# Shaping a helical minibinder for a Clostridium SpoOB domain protein

A phenylalanine presents its aromatic ring midway along a helical binding site, among aliphatic side chains, several tyrosines and scattered charges. The site belongs to the target, a SpoOB alpha-helical domain-containing protein from Clostridium.

Target sequence, possibly a single domain of the protein: MEKVGLVIDSLRTQRHDFMNEIQVLYGYMQINKYEEALNYLKKISEENENISQLYSLGDKFLAYILENNIKNINKYGILLDIELEISSFNDIYFEDGFYKKRHLVNNIFNELKKDAEEIYVYLFENELGKSLLISNDEEVKDELDWIEEWDNIQVDIEKFYVYRYKWSGHIGYRIIFDKN

Starting binder, 65 residues long, with two helices facing the target: SEREELRAAIERLAAEMDELQDYILEKAEEALEGDEEAEEIVEEGAEEYYDLYKRFLELFMSYFS

Backbone model:
Amino acid sequence: MEKVGLVIDSLRTQRHDFMNEIQVLYGYMQINKYEEALNYLKKISEENENISQLYSLGDKFLAYILENNIKNINKYGILLDIELEISSFNDIYFEDGFYKKRHLVNNIFNELKKDAEEIYVYLFENELGKSLLISNDEEVKDELDWIEEWDNIQVDIEKFYVYRYKWSGHIGYRIIFDKN
Amino acid sequence: SEREELRAAIERLAAEMDELQDYILEKAEEALEGDEEAEEIVEEGAEEYYDLYKRFLELFMSYFS
Repeated sequence: MEKVGLVIDSLRTQRHDFMNEIQVLYGYMQINKYEEALNYLKKISEENENISQLYSLGDKFLAYILENNIKNINKYGILLDIELEISSFNDIYFEDGFYKKRHLVNNIFNELKKDAEEIYVYLFENELGKSLLISNDEEVKDELDWIEEWDNIQVDIEKFYVYRYKWSGHIGYRIIFDKN
Repeated sequence: SEREELRAAIERLAAEMDELQDYILEKAEEALEGDEEAEEIVEEGAEEYYDLYKRFLELFMSYFS
């Protein structure tokens, strides 16, 4: 039931985006602005590839949460840089307690989009477990080796561990959702 | 011409996508009420719609290239 609801919501969003995109593209076609149309198509295609990559994950609930946030930050002109180590992510982690987990991720994106020119999303696994990093700069990835120096953020979500990095304008959140 | 053929294909595919979306959304109401057959139709339809959307973008790429 919840999975079907997510699919329906995603379809309605796609329809809205489709209608907007087709109007823009038909406009370019009508006035023969081919270079502008190709640039627009490349932008759409790039976003589509990022979203398609998300839905290659075994966890459709996580994919849904990320897709919505990615589309939201795009409306603010914020650049997305995304890196997914997909081969290790065949299980479902975001279904149980979905609304709390979605709220956690949404709050992180909402904090970052206030001032960010770029948001970096990194889904990875290391010796501490399967993790999601969301930051305003890819350089925060380099600080993951020093996780014990990050702030531990208490969350009311079983088996989720949240750490926040904040230093010199760089902000990042690491969610460990399958701890080793 | 090649462009005229591409324009016609784009218009046909857009109509097909719109019809598929209407059908899926009609089945979504049944799925929300617990109809397992409708739920399968929605999930399979969503995958088909996504494939059509990718093809739609490819046709526009070809048209403007």

All structures and outcomes here are predictions from a model, and none has been checked at the bench. Each design is made from, and compared with, the best so far, called the working design. Substitutions are always in the binder.

## 1. Asp22Tyr and Ser65Tyr

The pair Asp22Tyr and Ser65Tyr is disfavored by the calculation. In helix 1, position 22 gives up its salt bridge to target Arg15. At the binder's tail, Tyr65 rests against target Leu38 and hydrogen-bonds to target Lys42. These additions bring no net benefit, though either substitution could be responsible.

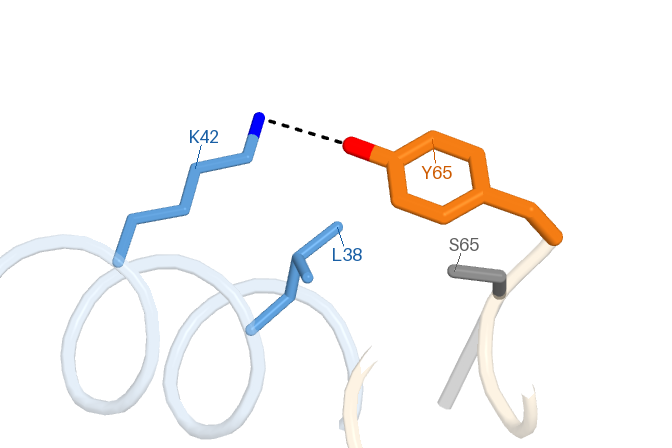
Ser65Tyr beside target Leu38 and Lys42, with the old side chain gray, the new one orange and target residues blue. Only one of the repeated predictions is pictured each time, with dashes for its possible hydrogen bonds; the text goes by what most predictions agree on, which may be fewer bonds.

## 2. Phe64Tyr

With Phe64Tyr, computed binding goes down. Near the end of helix 2, Phe64 nestles among target Tyr28, Met29, Tyr34, Ala37, Leu38 and Leu41. Tyrosine adds hydrogen bonds to the backbone of target Leu25 and Met29 but loses Tyr28. Burying a hydroxyl in this hydrophobic pocket may cost more than those bonds repay.

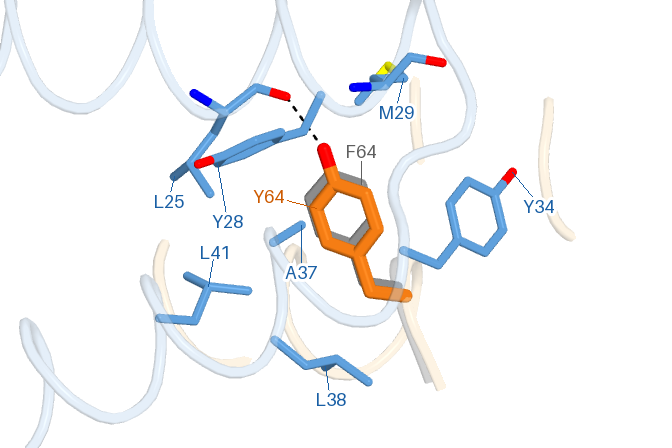
Phe64Tyr among target Leu25, Tyr28, Met29, Tyr34, Ala37, Leu38 and Leu41.

## 3. Gln21Phe

Gln21Phe is predicted to strengthen binding. The helix 1 glutamine touches target Arg15 and hydrogen-bonds to the backbone of target Leu11, whereas phenylalanine lies against target Leu11, Arg12 and Arg15. Arginine has a hydrocarbon stalk beneath its charged tip, so this patch plausibly suits a nonpolar ring. Phe21 joins the working design.

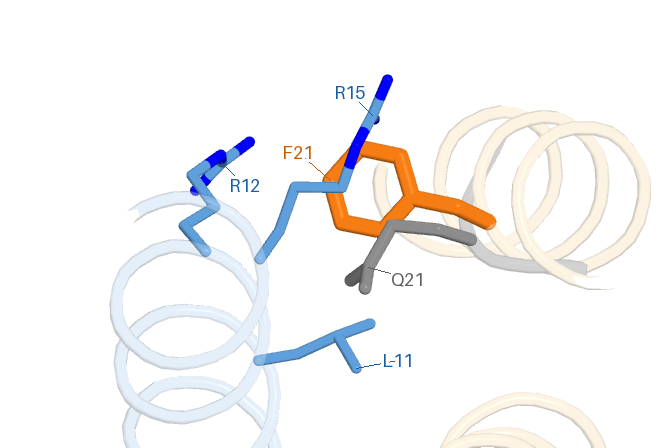
Gln21Phe with target Leu11, Arg12 and Arg15.

## 4. Ala46Ser and Ser65Gln

The design carrying Ala46Ser and Ser65Gln ranks worse. Before and after, position 46 in helix 2 only grazes target Val7 and Leu11, and the binder's last residue hardly reaches target Leu38. The contacts do not explain the decline.

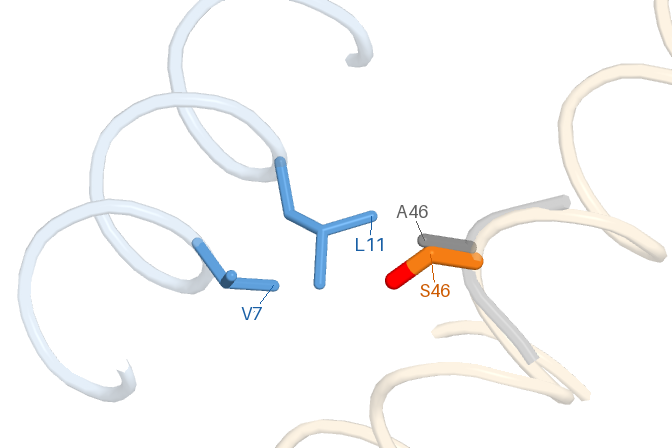
Ala46Ser near target Val7 and Leu11.

## 5. Leu32Phe and Phe60Val

With Leu32Phe and Phe60Val, the binder is predicted to bind far more weakly. Position 32 in helix 1 shifts from target Ile8 to Met1, Val4 and Gly5. In helix 2, Val60 keeps target Leu25 and Leu41 but loses Ile22, Tyr26 and Met29. Binder Arg7 and Ile10 also lose their hold on the target. The binder may sit differently overall, but neither substitution can be singled out.

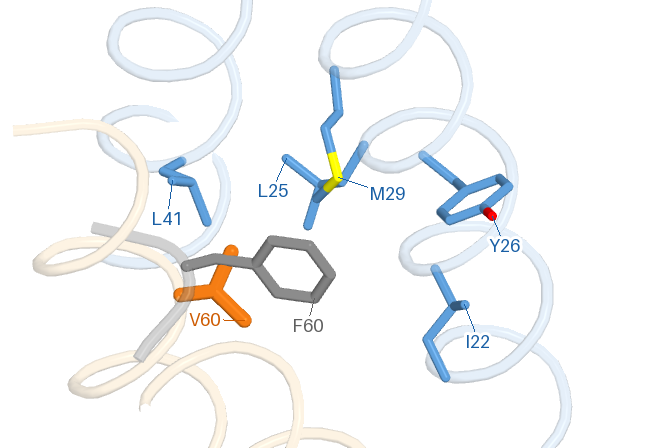
Phe60Val with target Ile22, Leu25, Tyr26, Met29 and Leu41.

## 6. Ala46Gln and Tyr50Phe

Together, Ala46Gln and Tyr50Phe are favored by the calculation. In the working design, both old side chains merely brush the target. Gln46 reaches target Val7, Leu11 and Tyr55 and hydrogen-bonds to target Lys60, while Phe50 settles against target Ile51, Ser52 and Tyr55. Fuller packing along helix 2 probably explains their joint gain, and both are carried forward.

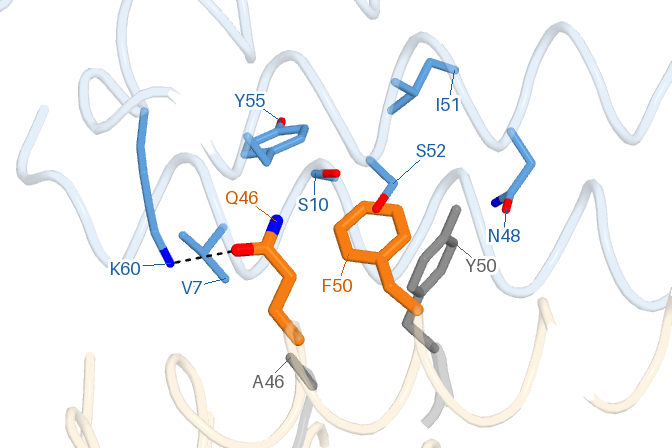
Ala46Gln and Tyr50Phe with target Val7, Ser10, Asn48, Ile51, Ser52, Tyr55 and Lys60.

## 7. Asp18Thr

Asp18Thr leaves computed binding about level. This helix 1 position loses its salt bridge to target Arg15, and threonine only skims target Phe18. The bridge seems dispensable, perhaps because binder Asp22 pairs with the same arginine. The working design retains Asp18.

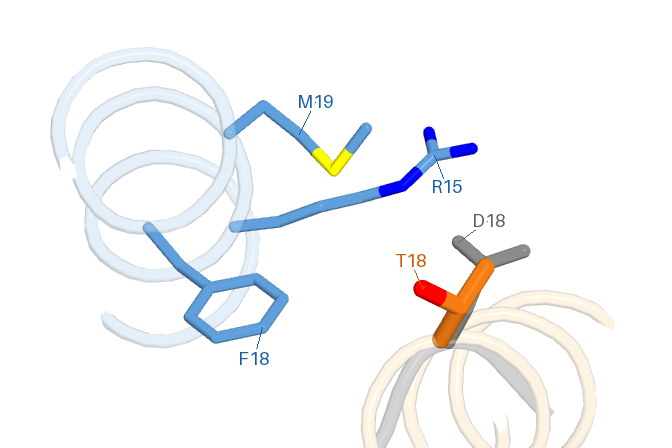
Asp18Thr near target Arg15, Phe18 and Met19.

## 8. Asp22Ser

The Asp22Ser design ranks about the same and is set aside. Serine drops the salt bridge to target Arg15 and finds no lasting partner. Either binder aspartate can thus be replaced singly, which suggests that losing this bridge does not by itself explain design 1.

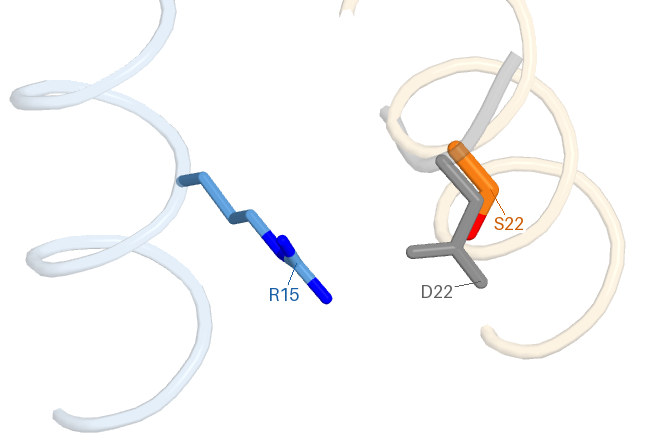
Asp22Ser beside target Arg15.

## 9. Arg3Gln and Phe56Met

Arg3Gln with Phe56Met makes little difference to predicted binding. Early in helix 1, position 3 trades packing against target Tyr34 for a hydrogen bond to it. In helix 2, Met56 keeps target Ile22 but loses Phe18. A flexible hydrophobic side chain may be an adequate stand-in for the ring. Neither substitution is kept.

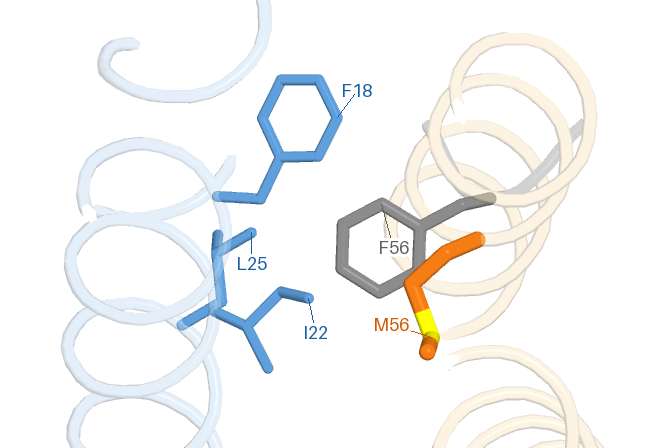
Phe56Met with target Phe18, Ile22 and Leu25.

## 10. Tyr53Lys and Phe60Ala

When Tyr53Lys and Phe60Ala are combined, computed binding goes up. In helix 2, Lys53 turns a hydrogen bond with target Glu21 into a salt bridge, staying against target Asn48 while leaving Phe18. Ala60 still touches target Leu25 and Leu41 but releases Tyr26 and Met29. Meanwhile, binder Ile10, Met61 and Phe64 gain target Met29, Leu38 and Leu25, respectively.

Charge pairing, closer seating of the helix, or both could account for the gain. Position 60 evidently does not always need a ring, so lost bulk alone is a doubtful explanation for design 5. Both substitutions enter the working design.

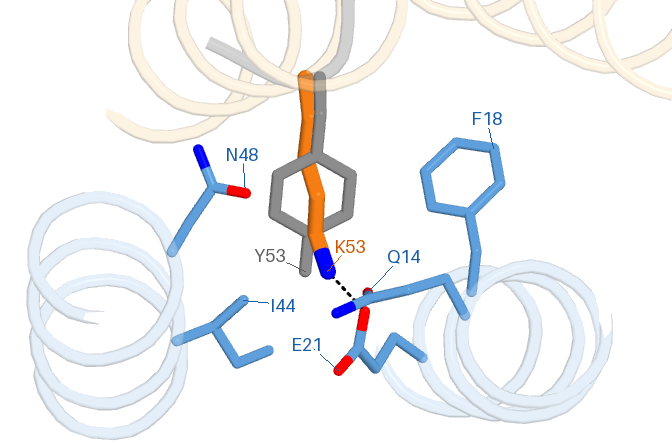
Tyr53Lys among target Gln14, Phe18, Glu21, Ile44 and Asn48.

## 11. Phe56Arg

The calculation is largely indifferent to Phe56Arg. Packing against target Phe18 and Leu25 gives way to contact with target Ile22 and a salt bridge to Glu21. The new charge pair may roughly offset the lost aromatic packing. Phe56 stays.

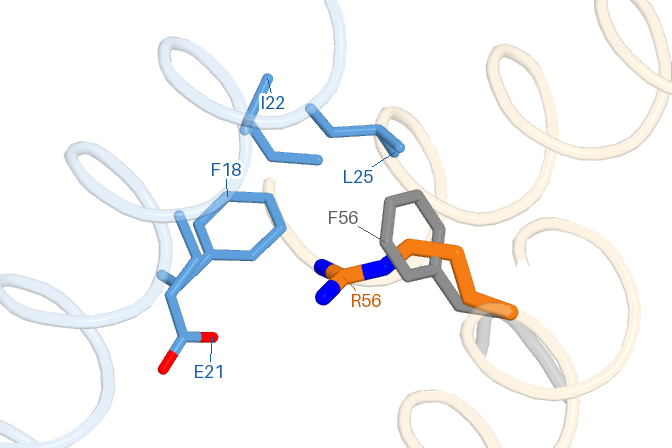
Phe56Arg with target Phe18, Glu21, Ile22 and Leu25.

## 12. Phe50Ile and Lys53Gly

Phe50Ile plus Lys53Gly is predicted to weaken binding sharply. Phe50 lies against target Ile51, Ser52 and Tyr55 and makes a backbone hydrogen bond with Asn48, whereas isoleucine scarcely reaches the target. Gly53 loses target Glu21 and Asn48, and glycine also tends to destabilize helices. Any of these effects could contribute.

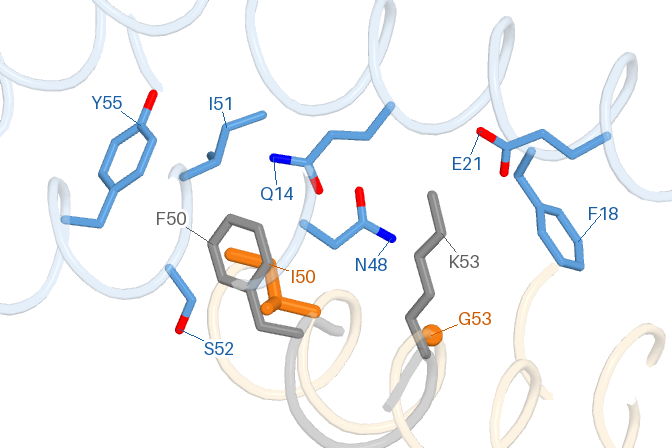
Phe50Ile and Lys53Gly with target Gln14, Phe18, Glu21, Asn48, Ile51, Ser52 and Tyr55.

## 13. Arg7Tyr and Leu25Val

After Arg7Tyr and Leu25Val, both in helix 1, the ranking hardly moves. Tyrosine leans on target Met29 as arginine does, while the shorter valine no longer reaches target Arg12. That contact appears expendable in this pairing. The working design is unchanged.

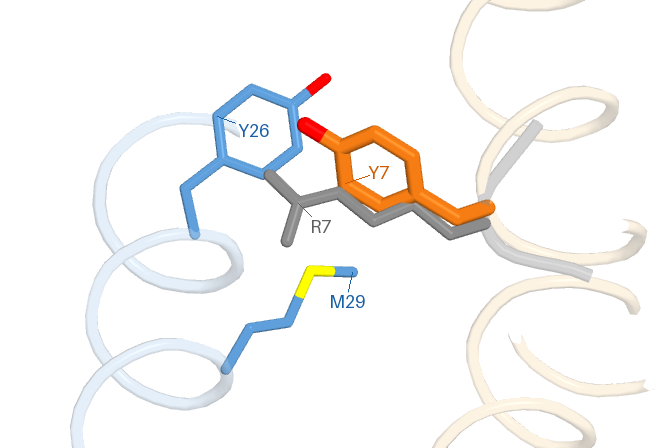
Arg7Tyr beside target Tyr26 and Met29.

## 14. Phe21Tyr and Glu43Thr

A binder with Phe21Tyr and Glu43Thr is predicted to bind about as tightly. Tyr21 stays on target Leu11 and Arg15, exchanging Gln14 for Arg12. In helix 2, Thr43 forfeits a salt bridge to target Lys3. Preserved aromatic packing may matter more than that bridge. Neither substitution is adopted.

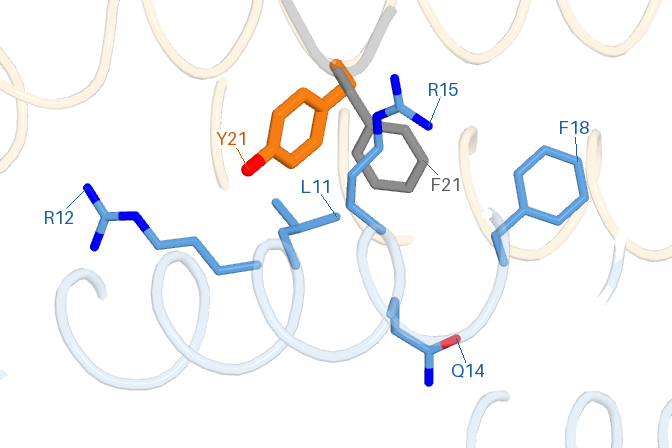
Phe21Tyr with target Leu11, Arg12, Gln14, Arg15 and Phe18.

## 15. Glu11Ile and Phe56Tyr

Glu11Ile and Phe56Tyr together are roughly neutral in the calculation. Either side chain at position 11 in helix 1 rests on target Tyr26. Tyr56 keeps target Phe18 and Leu25 and adds Ile22. Largely conserved packing is consistent with the flat result, and the pair is not retained.

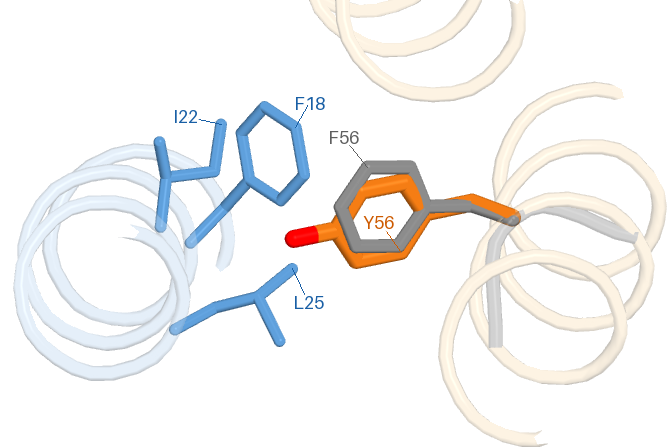
Phe56Tyr with target Phe18, Ile22 and Leu25.

## The resulting binder

Design 10 is the best overall and ranks far better than the start. It carries Gln21Phe, Ala46Gln, Tyr50Phe, Tyr53Lys and Phe60Ala, and its interface is predicted with confidence.

Final sequence: SEREELRAAIERLAAEMDELFDYILEKAEEALEGDEEAEEIVEEGQEEYFDLKKRFLELAMSYFS

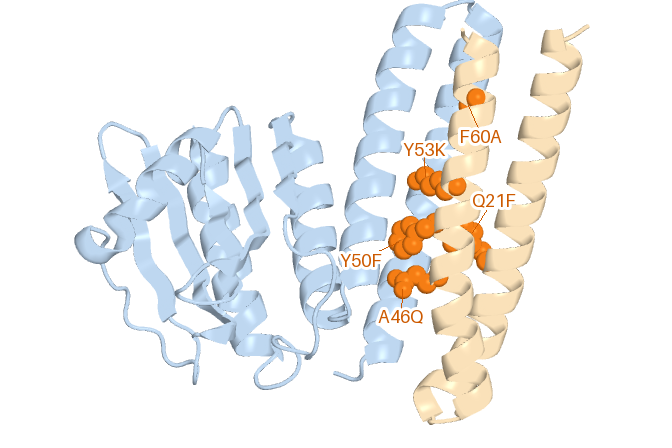
The final complex, with the target pale blue, the binder pale orange and side chains that differ from the start as orange spheres.

## What this target wants

The predictions favor aromatic rings spread along the binder: at position 21 against target Leu11 and Arg15, at 50 against target Ile51 and Tyr55, and at 64 in the pocket around target Met29 and Tyr34. They also favor glutamine at 46 reaching target Lys60, lysine at 53 facing target Glu21, and a small alanine at 60. The preferences at 21 and 64 rest on single substitutions, while those at 46 and 50, and at 53 and 60, rest on pairs.

Binder position 56 accepts varied large side chains, and the salt bridges to target Arg15 appear individually optional. The calculations argue against tyrosine at 64 and against pairing Asp22Tyr with Ser65Tyr or Ala46Ser with Ser65Gln. The combinations they most strongly disfavor are Leu32Phe with Phe60Val, and Phe50Ile with Lys53Gly.